User: Which surface of the citrate lyase acyl carrier protein from Spirochaetota does this antibody Fv cover?

Target: MEFIKSEAGSLESSDCLVSVEPSENFILEIVSTVDKQFHELIINDIKSTIEKFKNQHGISELPLKVKIEDRGALSFALKARVMTALSRSIKR

Starting Fv: VH: QVQLQESGPGLVAPSQSLSITCTVSGFSLSNASVNWVRQPPGKGLEWLGMIRYTGSTSYNSALKSRLSISKDNSKSQVFLKMNSLHTDDTARYYCAREDDWYIAYWGQGTTVTVSS VL: DIVLTQSPASLSASVGETVTITCRASGNIRTNLAWYQQKQGKSPQLLVYYAVLRHDGVPSRFSGSGSGTQYSLKINSLQPDDFGSYYCQHHIRRYTFGGGTKLEIK

Advisor: It covers a strand around Leu28, a helix running past Ile43 and Lys47, and loops bearing Glu24, Phe26 and Glu61. The surface mixes hydrophobic side chains with charges of both signs. All structures and binding effects here are computed predictions, not experimental measurements. Numbering is sequential along each chain; residues labelled VH or VL belong to the binder, and the rest to the target.

User: The first round is VL Tyr49Trp, in the framework. What happens?

Advisor: Predicted affinity is much lower than for the start, our baseline. VL Tyr49 rests against Lys47, whereas the tryptophan variant has no reliable pose. The larger ring may not fit.

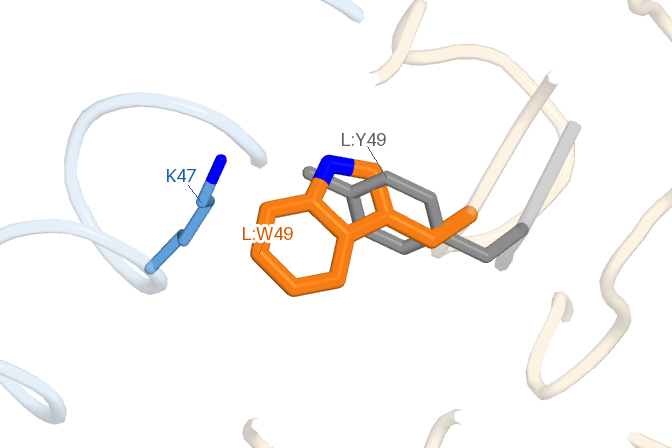
VL Tyr49Trp near Lys47, with the old side chain gray, the new one orange and target residues blue. Each close-up shows one of several predicted models, with close polar atoms joined by dashes; the discussion ignores those that don't recur across predictions.

User: What about VH Ser33Tyr, in CDR-H1?

Advisor: Predicted affinity is essentially unchanged, so serine stays. Its hydrogen bonds to Glu61 give way to ring packing on that residue and a hydrogen bond to the Glu24 backbone. VL His91 also loses a hydrogen bond to Asn25, and the gains and losses seem to cancel.

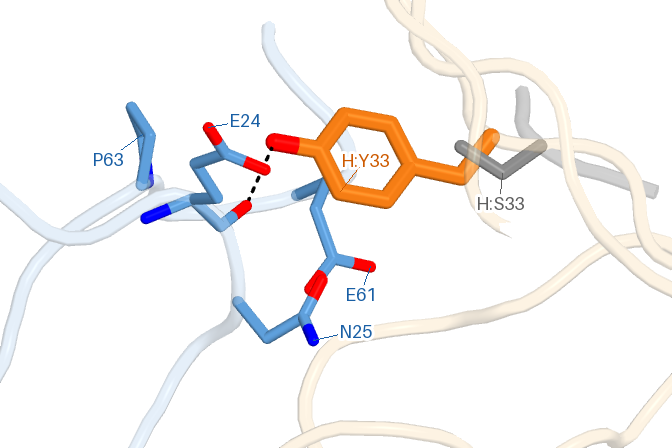
VH Ser33Tyr with Glu24, Asn25, Glu61 and Pro63.

User: And VH Tyr53Arg + VL Leu53Ile, in CDR-H2 and CDR-L2?

Advisor: The pair is predicted to weaken binding. VH Arg53 exchanges tyrosine's packing on Glu61 for a salt bridge and touches Pro63. VL Ile53 keeps leucine's contact with Ile43 but loses Glu40. Either replacement could be responsible.

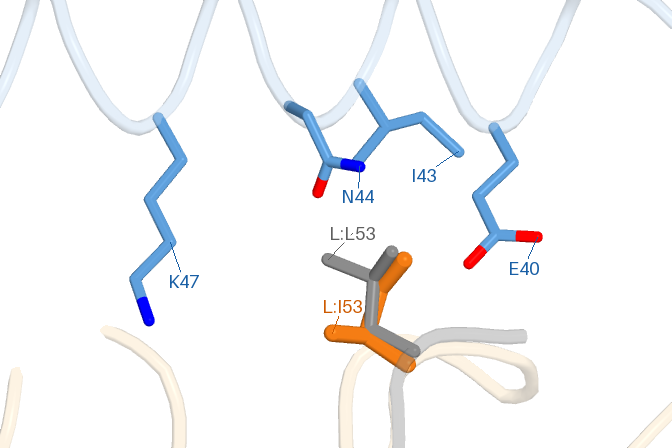
VL Leu53Ile beside Glu40, Ile43, Asn44 and Lys47.

User: How does VL Leu53Phe fare alone?

Advisor: Predicted affinity is lower. The ring still meets Ile43 but touches Asn44 instead of Glu40, and VH Ser33 loses its backbone hydrogen bond to Glu61. Leucine's shape may suit this helix face better.

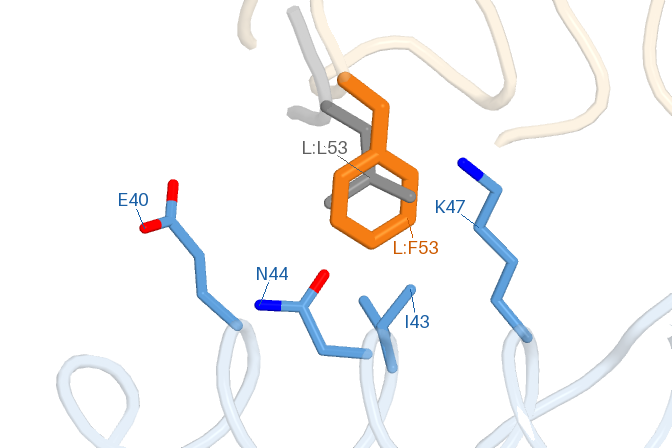
VL Leu53Phe with Glu40, Ile43, Asn44 and Lys47.

User: What does VL Tyr49Lys do?

Advisor: It is predicted to weaken binding sharply, and no dependable pose emerges. The ring that lay against Lys47 is gone, and a positive charge in its place may add repulsion.

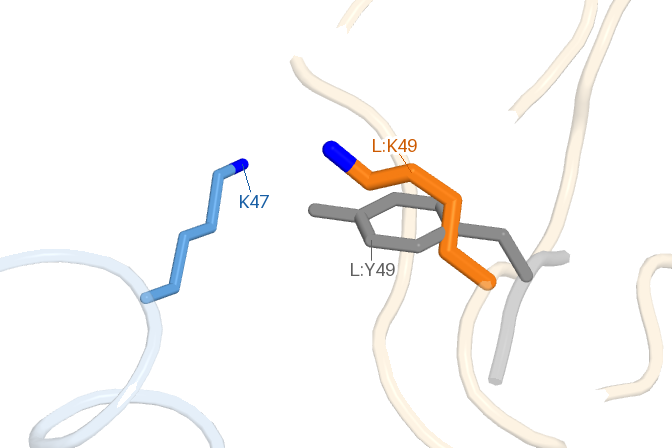
VL Tyr49Lys near Lys47.

User: What about VH Arg52Ser + VH Tyr53Phe, both in CDR-H2?

Advisor: Predicted affinity is far lower, with no trustworthy pose. In the baseline, VH Arg52 forms a salt bridge with Glu24 and VH Tyr53 lies on Glu61. Serine cannot supply that bridge, a plausible cause, but the loss of tyrosine's hydroxyl is not tested separately.

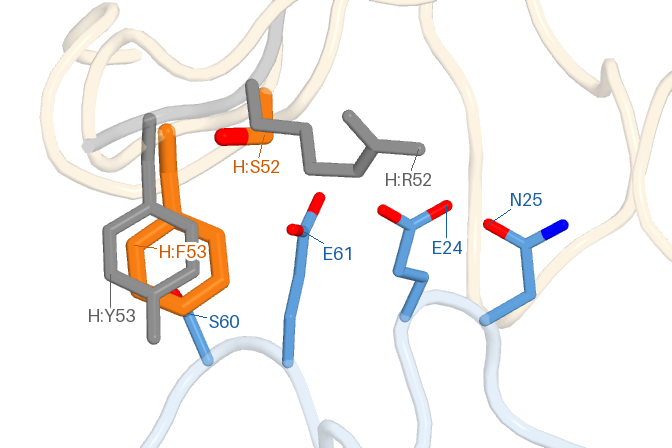
VH Arg52Ser + VH Tyr53Phe laid onto the earlier pose, with Glu24, Asn25, Ser60 and Glu61.

User: And VH Asn31Arg, in CDR-H1?

Advisor: This replacement is predicted to strengthen binding and enters the baseline. The position keeps its backbone hydrogen bond to Ser60, while the longer side chain reaches Gly58. That extra packing may explain the gain.

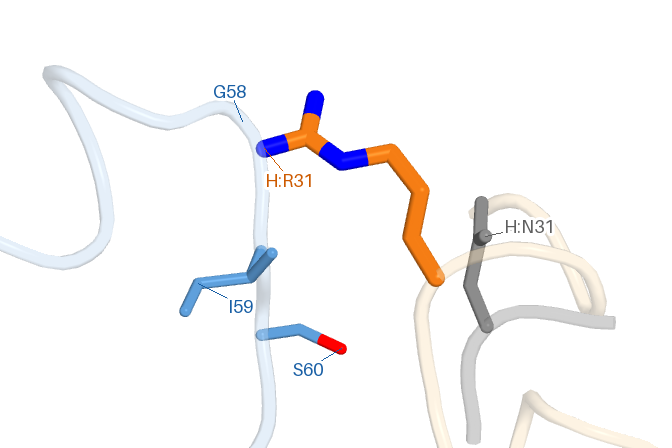
VH Asn31Arg beside Gly58, Ile59 and Ser60.

User: How about VH Asp100Glu, in CDR-H3?

Advisor: Predicted affinity is lower. Aspartate nestles against Phe26, Glu61 and Leu62, pairs with Lys54 and hydrogen-bonds to the Leu62 backbone. Glutamate gives all that up for a salt bridge with Lys47, and VH Trp101 loses its hydrogen bond to Glu51. The charge is the same, so the extra length probably spoils the fit.

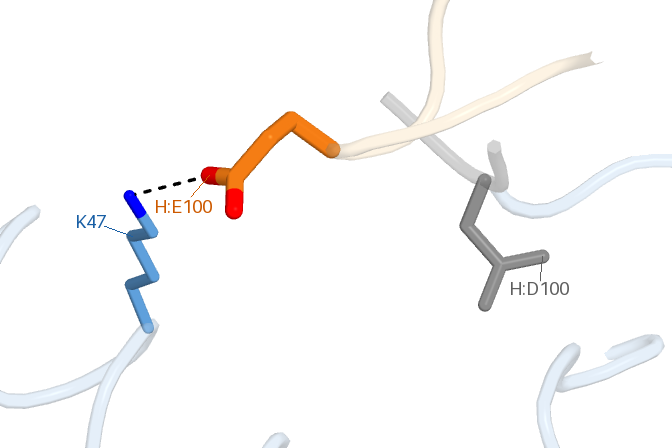
VH Asp100Glu with Lys47, the old binder laid onto the new pose.

User: What does VH Arg31Phe do?

Advisor: It is predicted to weaken binding, so arginine stays. The backbone bond to Ser60 survives, but the Gly58 contact disappears. A rigid ring apparently cannot follow arginine's flexible reach.

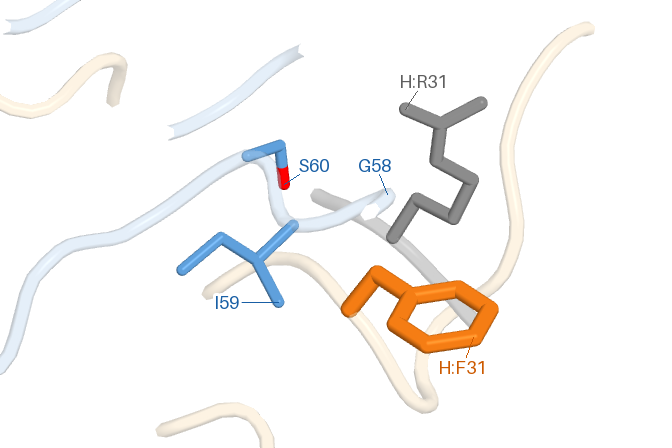
VH Arg31Phe near Gly58, Ile59 and Ser60.

User: And VH Trp101Phe, in CDR-H3?

Advisor: Predicted affinity falls steeply. Tryptophan spans Phe26, Leu28, Lys47 and Ile50, bridging strand and helix, and hydrogen-bonds to Glu51. Phenylalanine is smaller, has no ring NH to donate, and reaches only Phe26 and Leu62. VL Tyr50 also loses its bond to the Leu28 backbone, suggesting that tryptophan helps seat the surrounding interface.

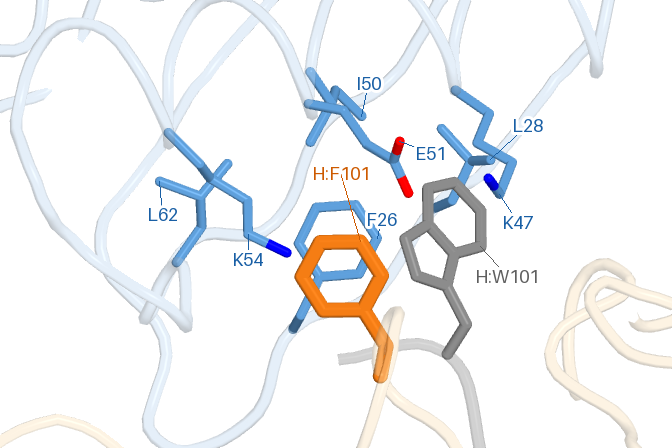
VH Trp101Phe among Phe26, Leu28, Lys47, Ile50, Glu51 and Leu62.

User: What about VH Glu98Lys + VL Thr31Val, in CDR-H3 and CDR-L1?

Advisor: Predicted affinity is higher, and both join the baseline. VH Glu98 sits near the like charge of Glu61, and lysine turns that repulsion into a salt bridge. VL position 31 makes no steady target contact before or after. The charge reversal is an appealing explanation, but neither replacement is tested alone.

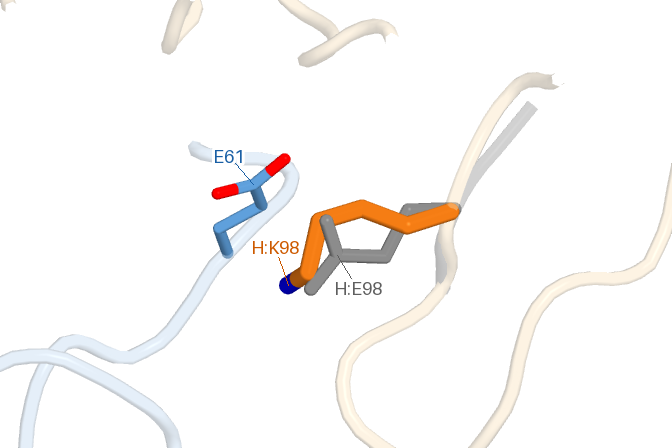
VH Glu98Lys beside Glu61.

User: How does VL Tyr49Glu fare?

Advisor: It is predicted to weaken binding. Glutamate forms a salt bridge with Lys47 in place of tyrosine's packing, and VL Asn32 loses contact with Ile27. An exposed charge pair competes with water and may be worth less than a ring against lysine's hydrocarbon stem.

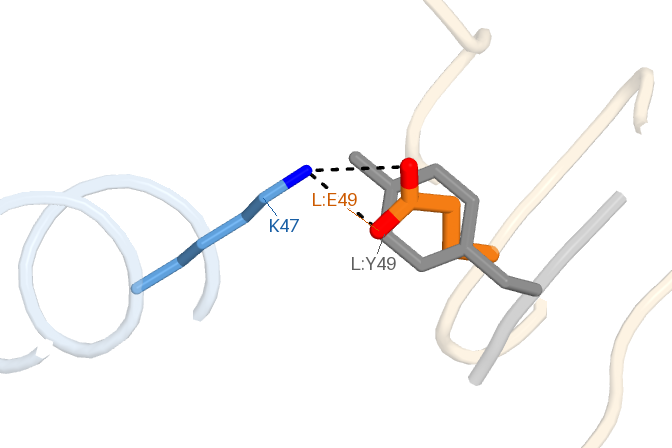
VL Tyr49Glu with Lys47.

User: And VL Tyr49Asp?

Advisor: Predicted affinity is much lower. Aspartate also trades the packing on Lys47 for a salt bridge, while VH Tyr53 loses Glu61 and VH Asp100 loses Leu62. The shorter side chain may make its bridge at the expense of fit elsewhere.

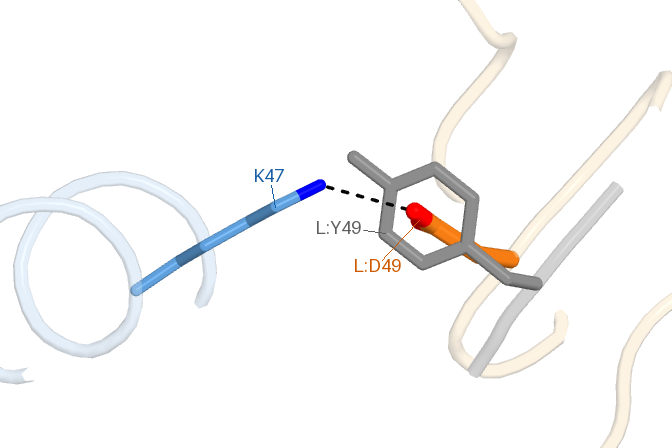
VL Tyr49Asp with Lys47.

User: What happens with VL Arg30Tyr, in CDR-L1?

Advisor: It is predicted to strengthen binding and is carried forward. Arginine pairs with Glu29 but lies near the positive Lys65. Tyrosine drops both charge interactions, rests on Glu29 and Val31, and makes a backbone-to-backbone hydrogen bond with Ile30.

The pose shifts too. VH Arg52 gains contact with Asn25, VH Ser56 bonds to Glu24, and VH Trp101 presses against Glu51. Meanwhile, VH Arg31 loses its bonds to Gly58 and Ser60, and VH Lys98 its salt bridge. The gain may therefore reflect the whole rearrangement.

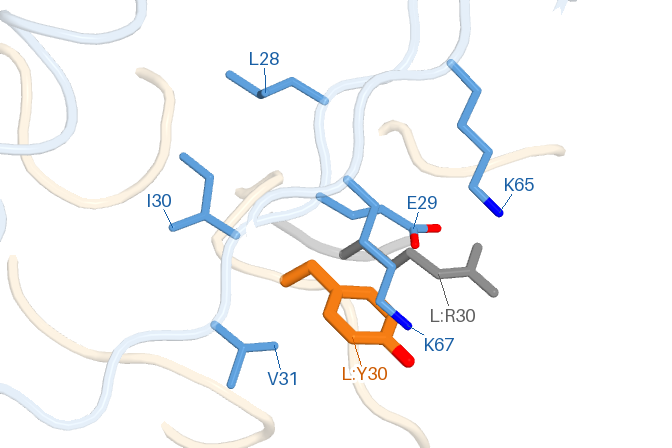
VL Arg30Tyr with Glu29, Ile30, Val31 and Lys65.

User: What about VL Tyr49His + VL Tyr50Arg, where the framework meets CDR-L2?

Advisor: Together they are predicted to weaken binding greatly. In this baseline, VL Tyr49 both lies against Lys47 and hydrogen-bonds to it; histidine keeps only the bond. VL Arg50 retains tyrosine's contact with Leu28, bonds to its backbone and touches Ile43. The pose moves, restoring contacts to Ser60 and Glu61 but breaking those of VH Arg52 with Asn25 and VH Ser56 with Glu24. The loss cannot be assigned to either replacement.

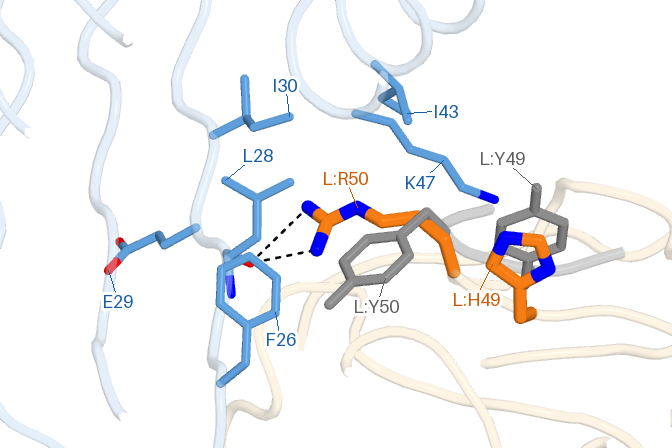
VL Tyr49His + VL Tyr50Arg with Leu28, Ile43 and Lys47.

User: And VH Asp100Ile?

Advisor: Predicted affinity is about the same, so aspartate stays. Isoleucine gives up the Lys54 salt bridge and the Leu62 backbone bond, but avoids the like charges of Glu51 and Glu61 and fits against Phe26, Lys54 and Leu62. Given the glutamate result, occupying this spot seems to matter more than being negative.

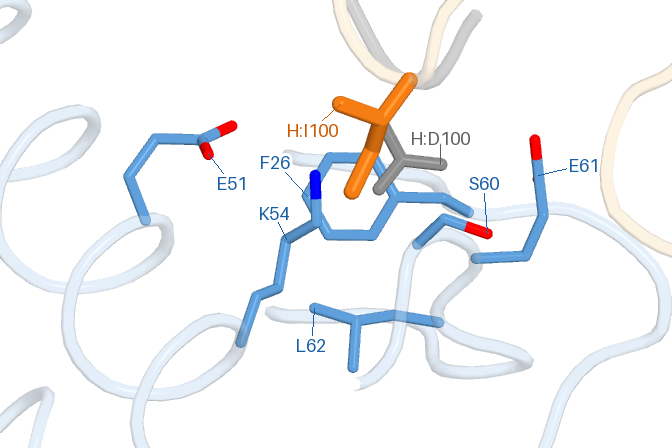
VH Asp100Ile among Phe26, Glu51, Lys54, Glu61 and Leu62.

User: Which design is best overall?

Advisor: The one carrying VH Asn31Arg + VH Glu98Lys + VL Arg30Tyr + VL Thr31Val. Its predicted affinity is far higher than the start's, and its interface is modelled with confidence.

Final Fv: VH: QVQLQESGPGLVAPSQSLSITCTVSGFSLSRASVNWVRQPPGKGLEWLGMIRYTGSTSYNSALKSRLSISKDNSKSQVFLKMNSLHTDDTARYYCARKDDWYIAYWGQGTTVTVSS VL: DIVLTQSPASLSASVGETVTITCRASGNIYVNLAWYQQKQGKSPQLLVYYAVLRHDGVPSRFSGSGSGTQYSLKINSLQPDDFGSYYCQHHIRRYTFGGGTKLEIK

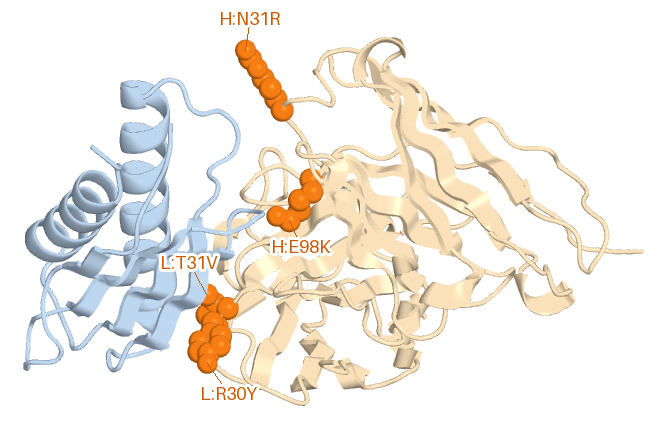
The final complex, with the target pale blue, the binder pale orange and side chains that differ from the start as orange spheres.

User: What does this target want from a binder?

Advisor: The predictions favor well-fitted aromatics: VH Trp101 between Phe26, Leu28 and the helix, VL Tyr49 against Lys47, and VL Tyr30 along the strand at Glu29 and Val31. They also favor keeping VL Leu53 on Ile43, and aspartate or isoleucine at VH position 100, beside Phe26 and Lys54. VH Arg52 at Glu24, VH Tyr53 on Glu61 and VL Tyr50 on Leu28 look worth keeping, though each is changed only as part of a pair.

VH Arg31 and VH Lys98 arrive in rounds with predicted gains but lack steady contacts in the final pose, where VL Val31 now touches Ile30 and Ile43. Their individual worth there is uncertain.

The predictions argue against shrinking VH Trp101, lengthening VH Asp100 to glutamate, enlarging VL Leu53, or exchanging VL Tyr49 for a bigger ring or a charge. On this surface, a new salt bridge seems a poor trade for good packing.